# Side-chain changes in a minibinder against TBCC domain-containing protein 1

The target is the C-CAP/cofactor C-like domain of bovine TBCC domain-containing protein 1. The site combines an exposed strand edge, a neighbouring hydrophobic patch and the surrounding loops.

Target sequence: TTKRAKIACNTHVAPRMHRMVVMSQVYKQTLAKSSDTLVGAHVKIHRCNESFIYLLSPLRSVTIEKCRNSTFVLGPVQTALHLHSCDNVKVIAVCHRLSISSTTGCIFHILTPTRPLILSGNQRVTFAPFHTHYPMLEDHMARTGL

Starting minibinder, 64 residues: MDELTLRRLPSGDLLAIYRRGEDGSVQPIRFLADPNSPEEQAAAIKLAKLIFSDVDPENIRIEN

Structure prediction before any mutation:
């Protein structure tokens, strides 16, 4: 008992902290990232314009908000991909869930096993076939259960 | 009663026209598909039906 009690007291298991990655106000740039810091991260992309952003790692969740005239190519998104208040944005991704609201003229090259949620405020929504491939895509899909 | 019309356009694309009840609200959604690819055309229909899975199958019209 004393030995087991010491082990229980010495094995502190805190809730895992998932990394948050924020990309904000990217303008007229092409950015490609596949670093280990993105693996399993919650990603928020905010106020990007006229940009091409490639995040080629398995991700936990992605929110794209207030972006315009931009293209996002994402590694598999384990949980949810959300777009809100975007205009003329193209998204290429495999994700578990997709929800969109207040989007205008956006194009979704999406592969998803669940019902996409098309919420209020969307206009000129287009879905397109998913054909994108990058090295490690199949491995990343396996790691996210997609 | 909600209704869904799936209309194939001359381009091969699928246009989903969803009507909520009888108020006539229409929020069309476009699904791109190669006119020479039966696989892409079938995938577009499958995705549209998934998105509008709350619509009773008897209220889904498919137009060519």
């Amino acid at each position: 008992t004393t030995k087991r009690a010491k082990i229980a007291c010495n094995t502190h298991v805190a809730p895992r902290m998932h990394r948050m990655v924020v990309m904000s106000q990217v303008y007229k740039q092409t950015l490609a990232k596949s670093s280990d810091t993105l693996v399993g991260a919650h990603v928020k992309i905010h106020r990007c314009n006229e940009s091409f952003i490639y995040l080629l790692s398995p991700l936990r969740s992605v929110t794209i908000e207030k972006c315009r005239n931009s293209t996002f190519v994402l590694g598999p998104v384990q949980t949810a991909l959300h777009l809100h208040s975007c205009d003329n944005v193209k998204v290429i991704a495999v994700c578990h869930r997709l929800s969109i609201s207040s989007t205008t003229g956006c194009i979704f090259h999406i592969l998803t096993p669940t019902r996409p949620l098309i919420l209020s405020g969307n206009q000129r929504v287009t879905f397109a076939p998913f054909h994108t491939h990058y090295p490690m895509l199949e491995d990343h899909m396996a790691r996210t259960g997609l | 009663m909600d209704e869904l019309t799936l209309r194939r356009l001359p381009s091969g694309d699928l246009l989903a026209i969803y009507r909520r009840g009888e108020d006539g609200s229409v929020q069309p959604i476009r699904f791109l598909a190669d006119p020479n690819s039966p696989e892409e055309q079938a995938a577009a229909i499958k995705l549209a039906k998934l998105i509008f899975s709350d619509v009773d199958p008897e209220n889904i019209r498919i137009e060519n």

The binder's fourth strand lies along the target's strand edge. Binder R30 forms backbone hydrogen bonds with target V125 and F127, and binder L32 continues the pairing with F127. Binder I29 and F31, with L47, L50 and I51 from the helix, cover a surface that includes target P116, I118 and F127. Binder E40 hydrogen-bonds to target H131, and binder D54 forms a salt bridge with target R115.

All structures and binding effects here are computed predictions, with no experimental measurement behind them. Every mutation is in the binder, and each mutant is ranked against the baseline, the best design up to that point.

## L47I

L47I gives a large predicted loss. The original leucine reaches from the helix to target P116 and F127, whereas the mutant cannot be placed reliably on the target. Isoleucine is equally large but branches next to the backbone, which may spoil the fit or strain the helix. The starting design remains the baseline.

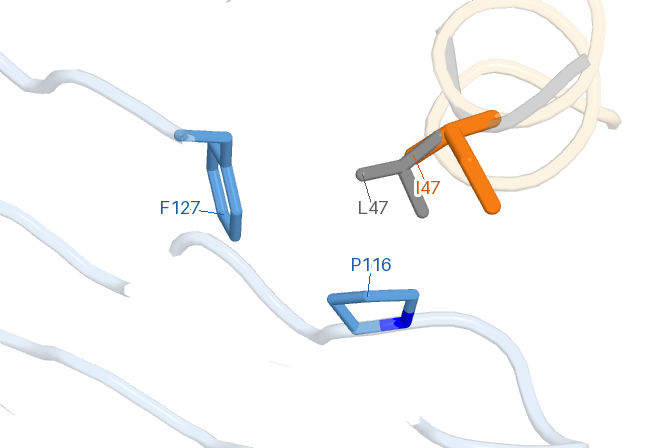
L47I laid onto the earlier design's pose, with the old side chain gray, the new one orange and target P116 and F127 blue. Dashes in these pictures mark polar contacts in a single prediction; the text follows the consensus of the predictions, so the two can differ.

## L47M

With L47M, the modelled interface improves greatly, and this mutant becomes the baseline. Methionine touches target P116 and F127 just as leucine does, so the contacts alone do not explain the gain. Its flexible, unbranched chain may settle more comfortably against the two rings.

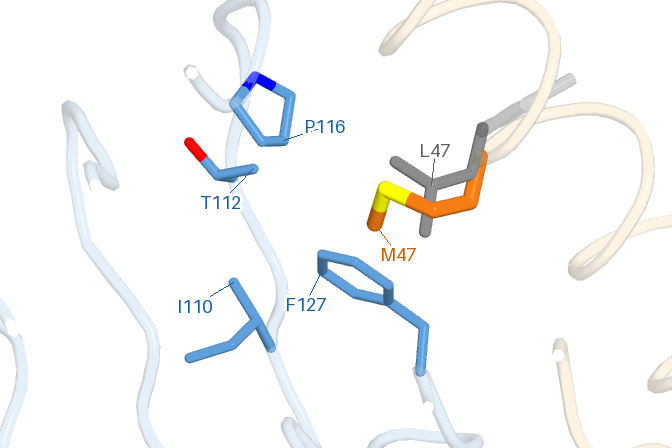
L47M beside target I110, T112, P116 and F127.

## F31S and L50G

Combining F31S with L50G brings a large predicted loss. In the baseline, F31 rests against target F127 and L50 covers target T114, R115 and P116. The mutant has no dependable bound arrangement. Both mutations remove hydrophobic surface, and glycine can also loosen a helix, so the blame cannot be assigned to either alone.

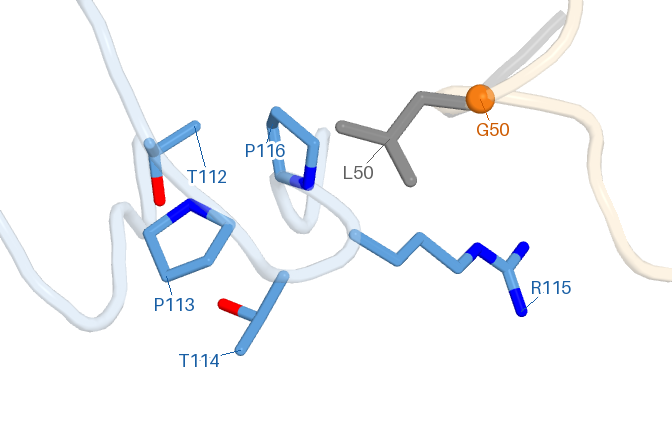
L50G laid onto the earlier design's pose, beside target T112 through P116.

## L50R and S53D

L50R and S53D together yield a predicted gain, and both are carried forward. Arginine keeps leucine's contacts with target T114, R115 and P116 and adds a hydrogen bond to the backbone of target T112. In the loop after the helix, serine only grazes target R115, while the negatively charged aspartate forms a salt bridge with it. Either new interaction, or both, could account for the gain.

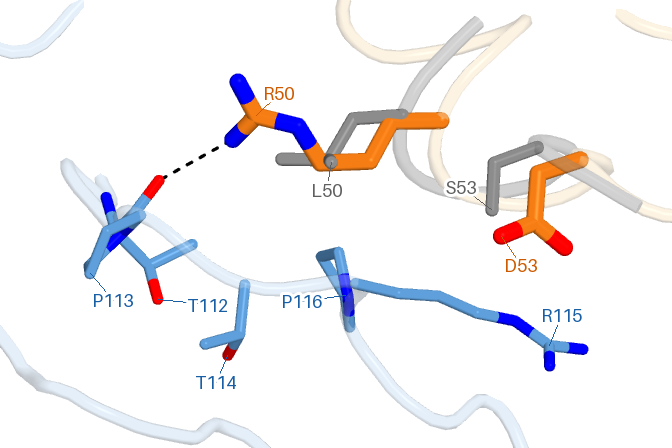
L50R and S53D with target T112, P113, T114, R115 and P116.

## I29W

The modelled interface deteriorates sharply with I29W, and the baseline stands. From the fourth strand, isoleucine nestles among target I118, V125 and F127. With tryptophan, the binder's placement becomes uncertain. The double ring is probably too bulky for this space, however well its hydrophobic character suits the neighbours.

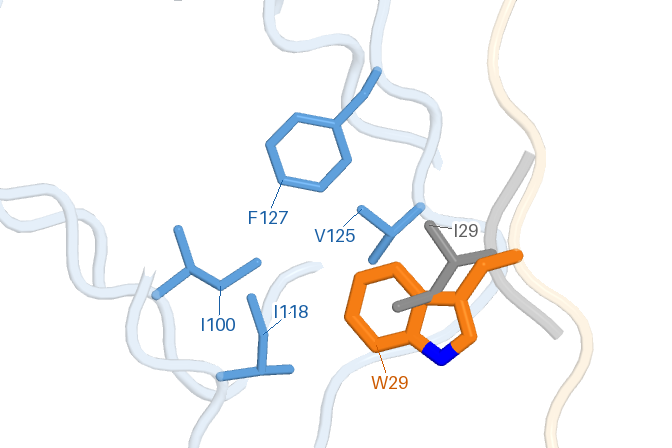
I29W among target I100, I118, V125 and F127.

## M47N

M47N causes a large predicted loss, so methionine stays. In the current baseline it touches target P116, but asparagine makes no lasting contact with the target. Binder R50, a helical turn away, also loses its packing against target R115 and P116. A short polar side chain here seems to leave this stretch of helix poorly seated.

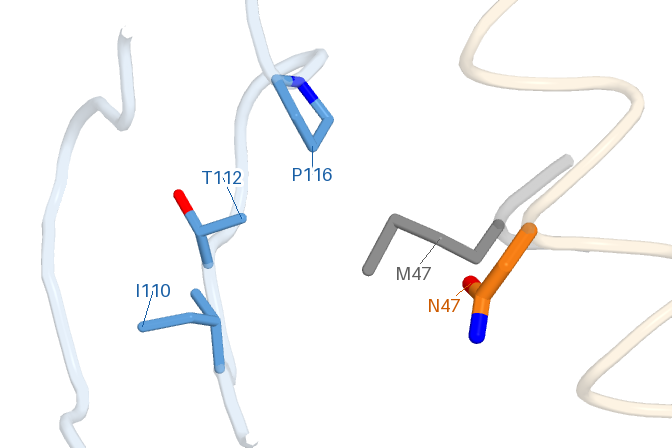
M47N near target I110, T112 and P116.

## L32I

L32I produces a predicted gain and joins the baseline. At this loop position just past the fourth strand, isoleucine preserves the backbone hydrogen bonding to target F127 and the contacts with T126 and A128, and it also reaches target P129. That added packing plausibly explains the gain. The same exchange is costly at binder position 47, so the value of a branching pattern depends on its surroundings.

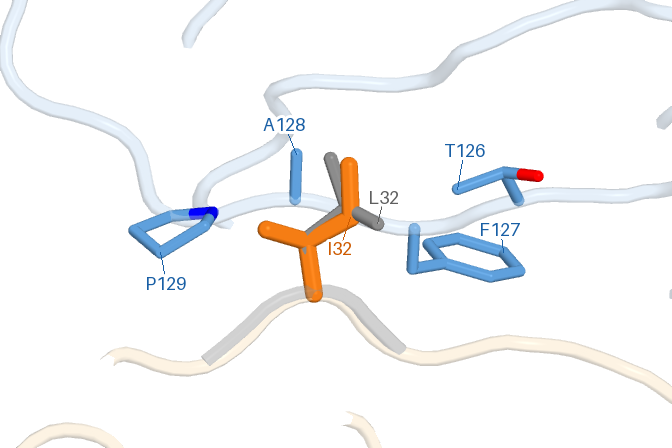
L32I alongside target T126, F127, A128 and P129.

## I29W with I32 in place

On the updated baseline, I29W again gives a large predicted loss and is set aside. Isoleucine's contacts with target I118, V125 and F127 give way to a complex that cannot be modelled with confidence. The change at binder position 32 apparently makes no extra room for tryptophan.

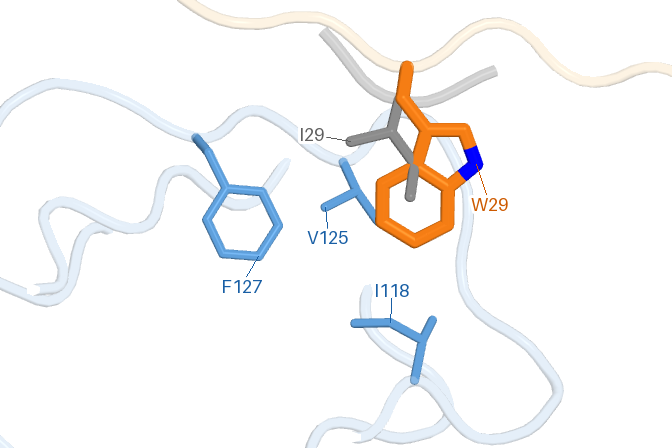
I29W with target I118, V125 and F127.

## F31N and I32L

When F31N is paired with I32L, the modelled interface deteriorates greatly. The baseline has F31 against target F127 and I32 against target T126, A128 and P129, while the mutant finds no convincing position. Restoring leucine undoes the earlier gain, but this loss is larger, suggesting that polar asparagine is also a poor partner for the target's phenyl ring. Neither mutation is kept.

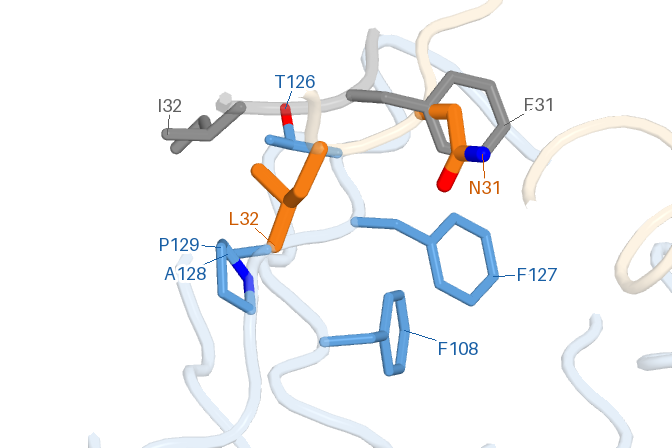
F31N and I32L laid onto the earlier design's pose, near target F108 and T126 through P129.

## F31V

F31V leaves the modelled interface about as good as before, and the baseline retains phenylalanine. Valine still touches target F127, and binder I51 picks up a contact with target I118. An aromatic ring therefore appears dispensable here, at least when its replacement is hydrophobic and well suited to a strand.

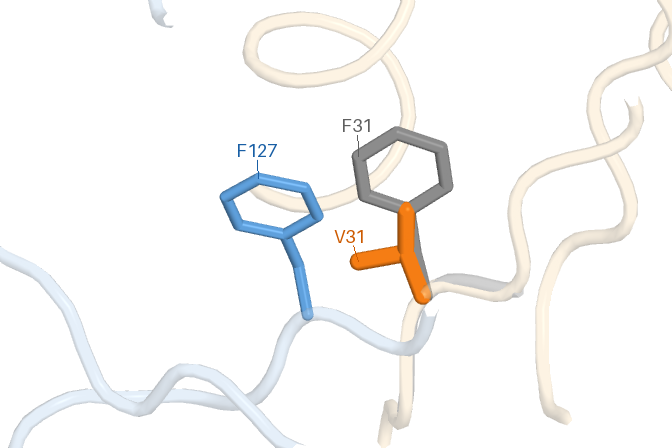
F31V next to target F127.

## Q27H

A predicted loss follows from Q27H, so glutamine remains. It sits in the loop leading into the fourth strand and leans against target Q123, whereas histidine holds no consistent contact. The stiffer ring may be unable to follow the path of glutamine's flexible chain.

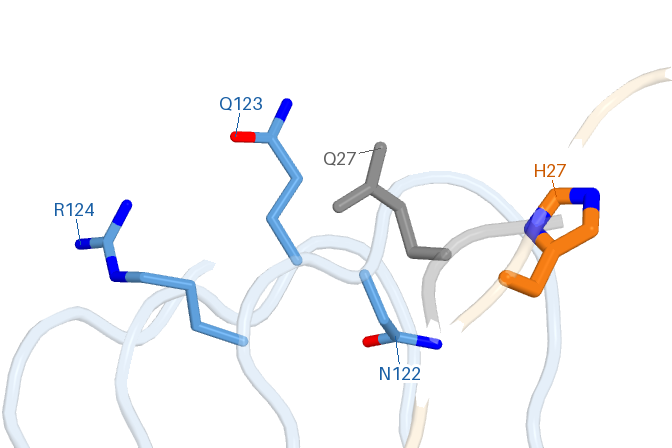
Q27H near target N122, Q123 and R124.

## R30W and F31M

The double mutant R30W and F31M shows a large predicted loss. Baseline R30 pairs through its backbone with target V125 and F127 and lies against T126, while F31 meets target F127. No reliable complex emerges for the mutant. Side-chain changes can disturb even backbone pairing by altering how a strand sits, although the effects of these two cannot be separated.

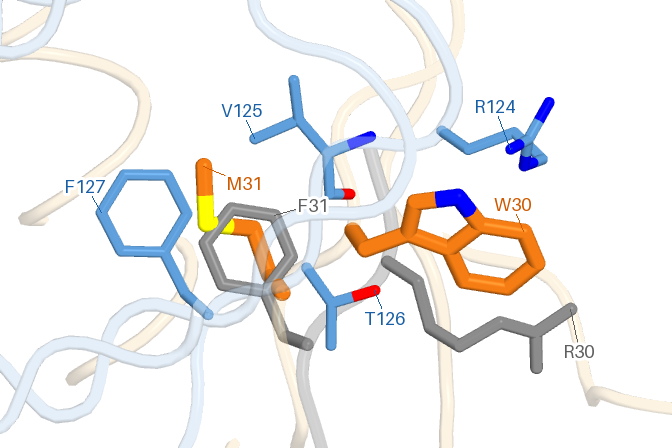
R30W and F31M laid onto the earlier design's pose, along target R124 through F127.

## R50L and D53P

With R50L and D53P, the modelled interface deteriorates, and the baseline is unchanged. Leucine still touches target R115 and P116 but gives up the T114 contact and the hydrogen bond to T112. Proline stays against target R115 but cannot form a salt bridge. Taken together, the mutations suggest that this target loop rewards polar interactions in addition to packing.

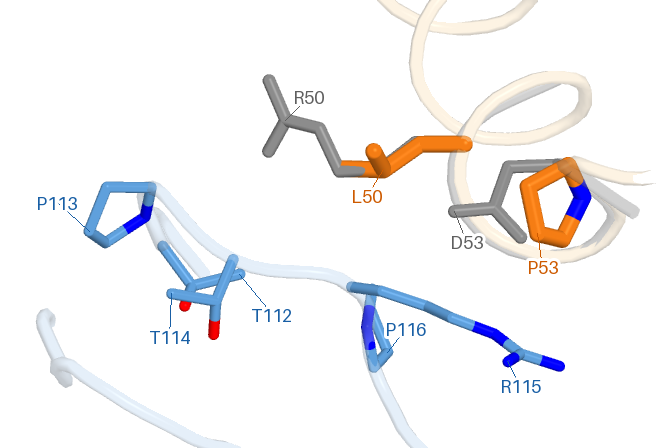
R50L and D53P beside target T112 through P116.

## R30Q and I51Y

R30Q combined with I51Y leads to a large predicted loss. In the baseline, R30 runs along the target strand and I51 extends from the helix to target P116 and F127. The mutant's position is too uncertain to interpret. Tyrosine might crowd the hydrophobic patch, or glutamine might fit less well against target T126, but neither is tested alone.

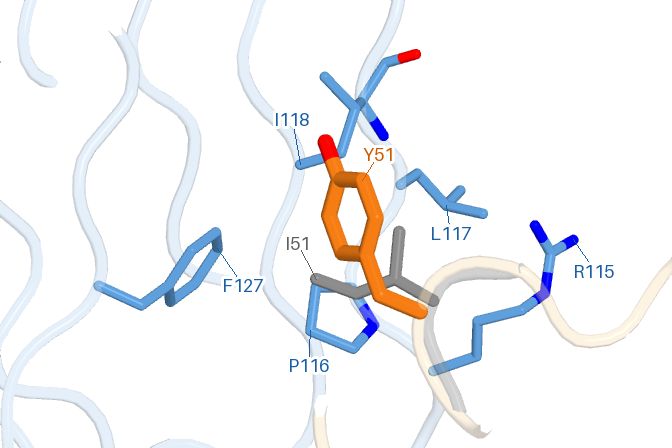
I51Y laid onto the earlier design's pose, with target R115, P116, L117, I118 and F127.

## F31W and I32W

Introducing both F31W and I32W makes the modelled interface deteriorate severely. The baseline residues cover target T126 through P129, and the mutant has no trustworthy placement there. Adjacent tryptophans may be too large to let the backbones approach and pair. Neither is carried forward.

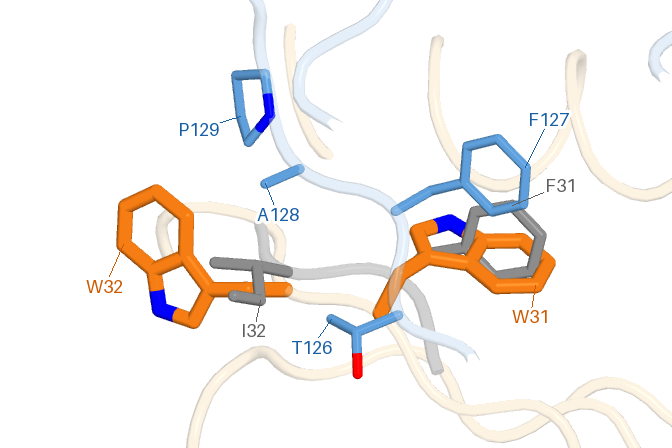
F31W and I32W laid onto the earlier design's pose, against target T126 through P129.

## R50H

R50H results in a predicted loss, and arginine is retained. Histidine hydrogen-bonds to the backbone of target T114 and R115 and touches both, but it lacks arginine's bond to target T112 and its contact with P116. The new hydrogen bonds do not seem to compensate for the shorter reach.

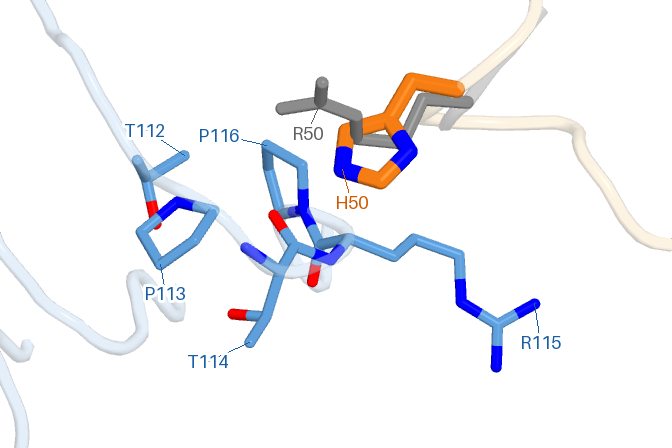
R50H with target T112, P113, T114, R115 and P116.

## I29Q

For I29Q, the predicted loss is large. Of isoleucine's contacts with target I118, V125 and F127, glutamine keeps only I118, and a new contact between binder I51 and target I118 does not make up the difference. A polar amide is probably ill suited to this hydrophobic patch. Alongside I29W, this suggests that both size and chemistry matter here.

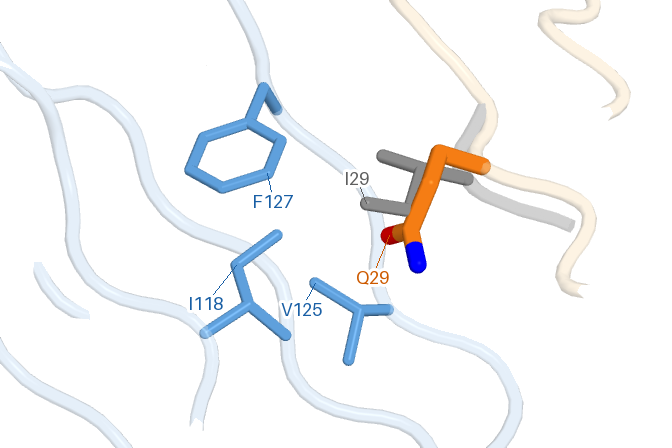
I29Q among target I118, V125 and F127.

## F31Y

The modelled interface deteriorates greatly with F31Y, leaving the baseline in place. Tyrosine touches target F127 as phenylalanine does, although binder R50 loses its packing against target R115. These contacts hardly explain so large an effect. The added hydroxyl may lack room or a hydrogen-bonding partner.

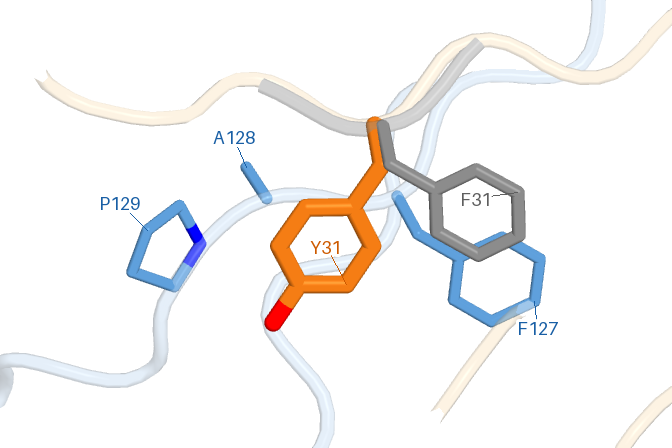
F31Y beside target F127, A128 and P129.

## The final design: L32I, L47M, L50R and S53D

The best design of the series carries L32I, L47M, L50R and S53D. It shows a large predicted gain over the start, and its interface is modelled with confidence.

Final sequence: MDELTLRRLPSGDLLAIYRRGEDGSVQPIRFIADPNSPEEQAAAIKMAKRIFDDVDPENIRIEN

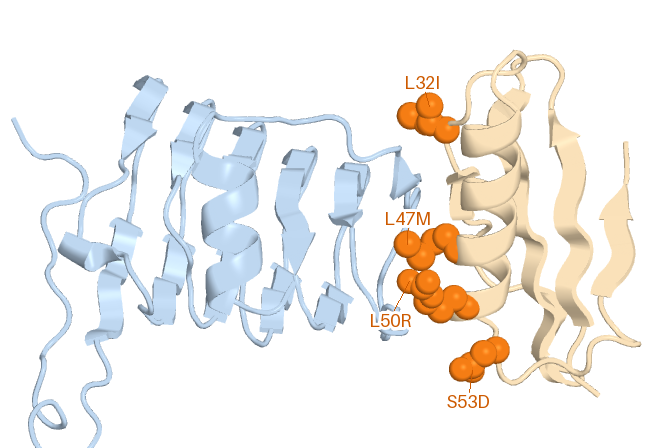
The whole final complex, with the target pale blue, the binder pale orange and the side chains that differ from the start as orange spheres.

## What this target wants from a binder

The predictions favor a binder that pairs its backbone with target V125 and F127 through positions 30 and 32, supported by hydrophobic side chains of the appropriate shape. Isoleucine is preferred at position 29, against target I118, V125 and F127, and at position 32, where it reaches target P129. Position 31 accepts phenylalanine or valine. On the helix, flexible M47 meets target P116, and I51 spans target P116 and F127.

Around this core, the predictions favor polar partners. A long arginine at binder position 50 reaches the backbone of target T112, accompanied by an aspartate at 53 that pairs with target R115. Glutamine at binder position 27 keeps contact with target Q123. Binder E40 maintains its hydrogen bond to target H131, though no mutant tests its importance.

The changes to avoid, according to the predictions, are tryptophan or glutamine at 29, tyrosine at 31, isoleucine or asparagine at 47, and histidine at 27 or 50. Paired mutations that strip hydrophobic surface from the core or load it with larger rings also fare poorly.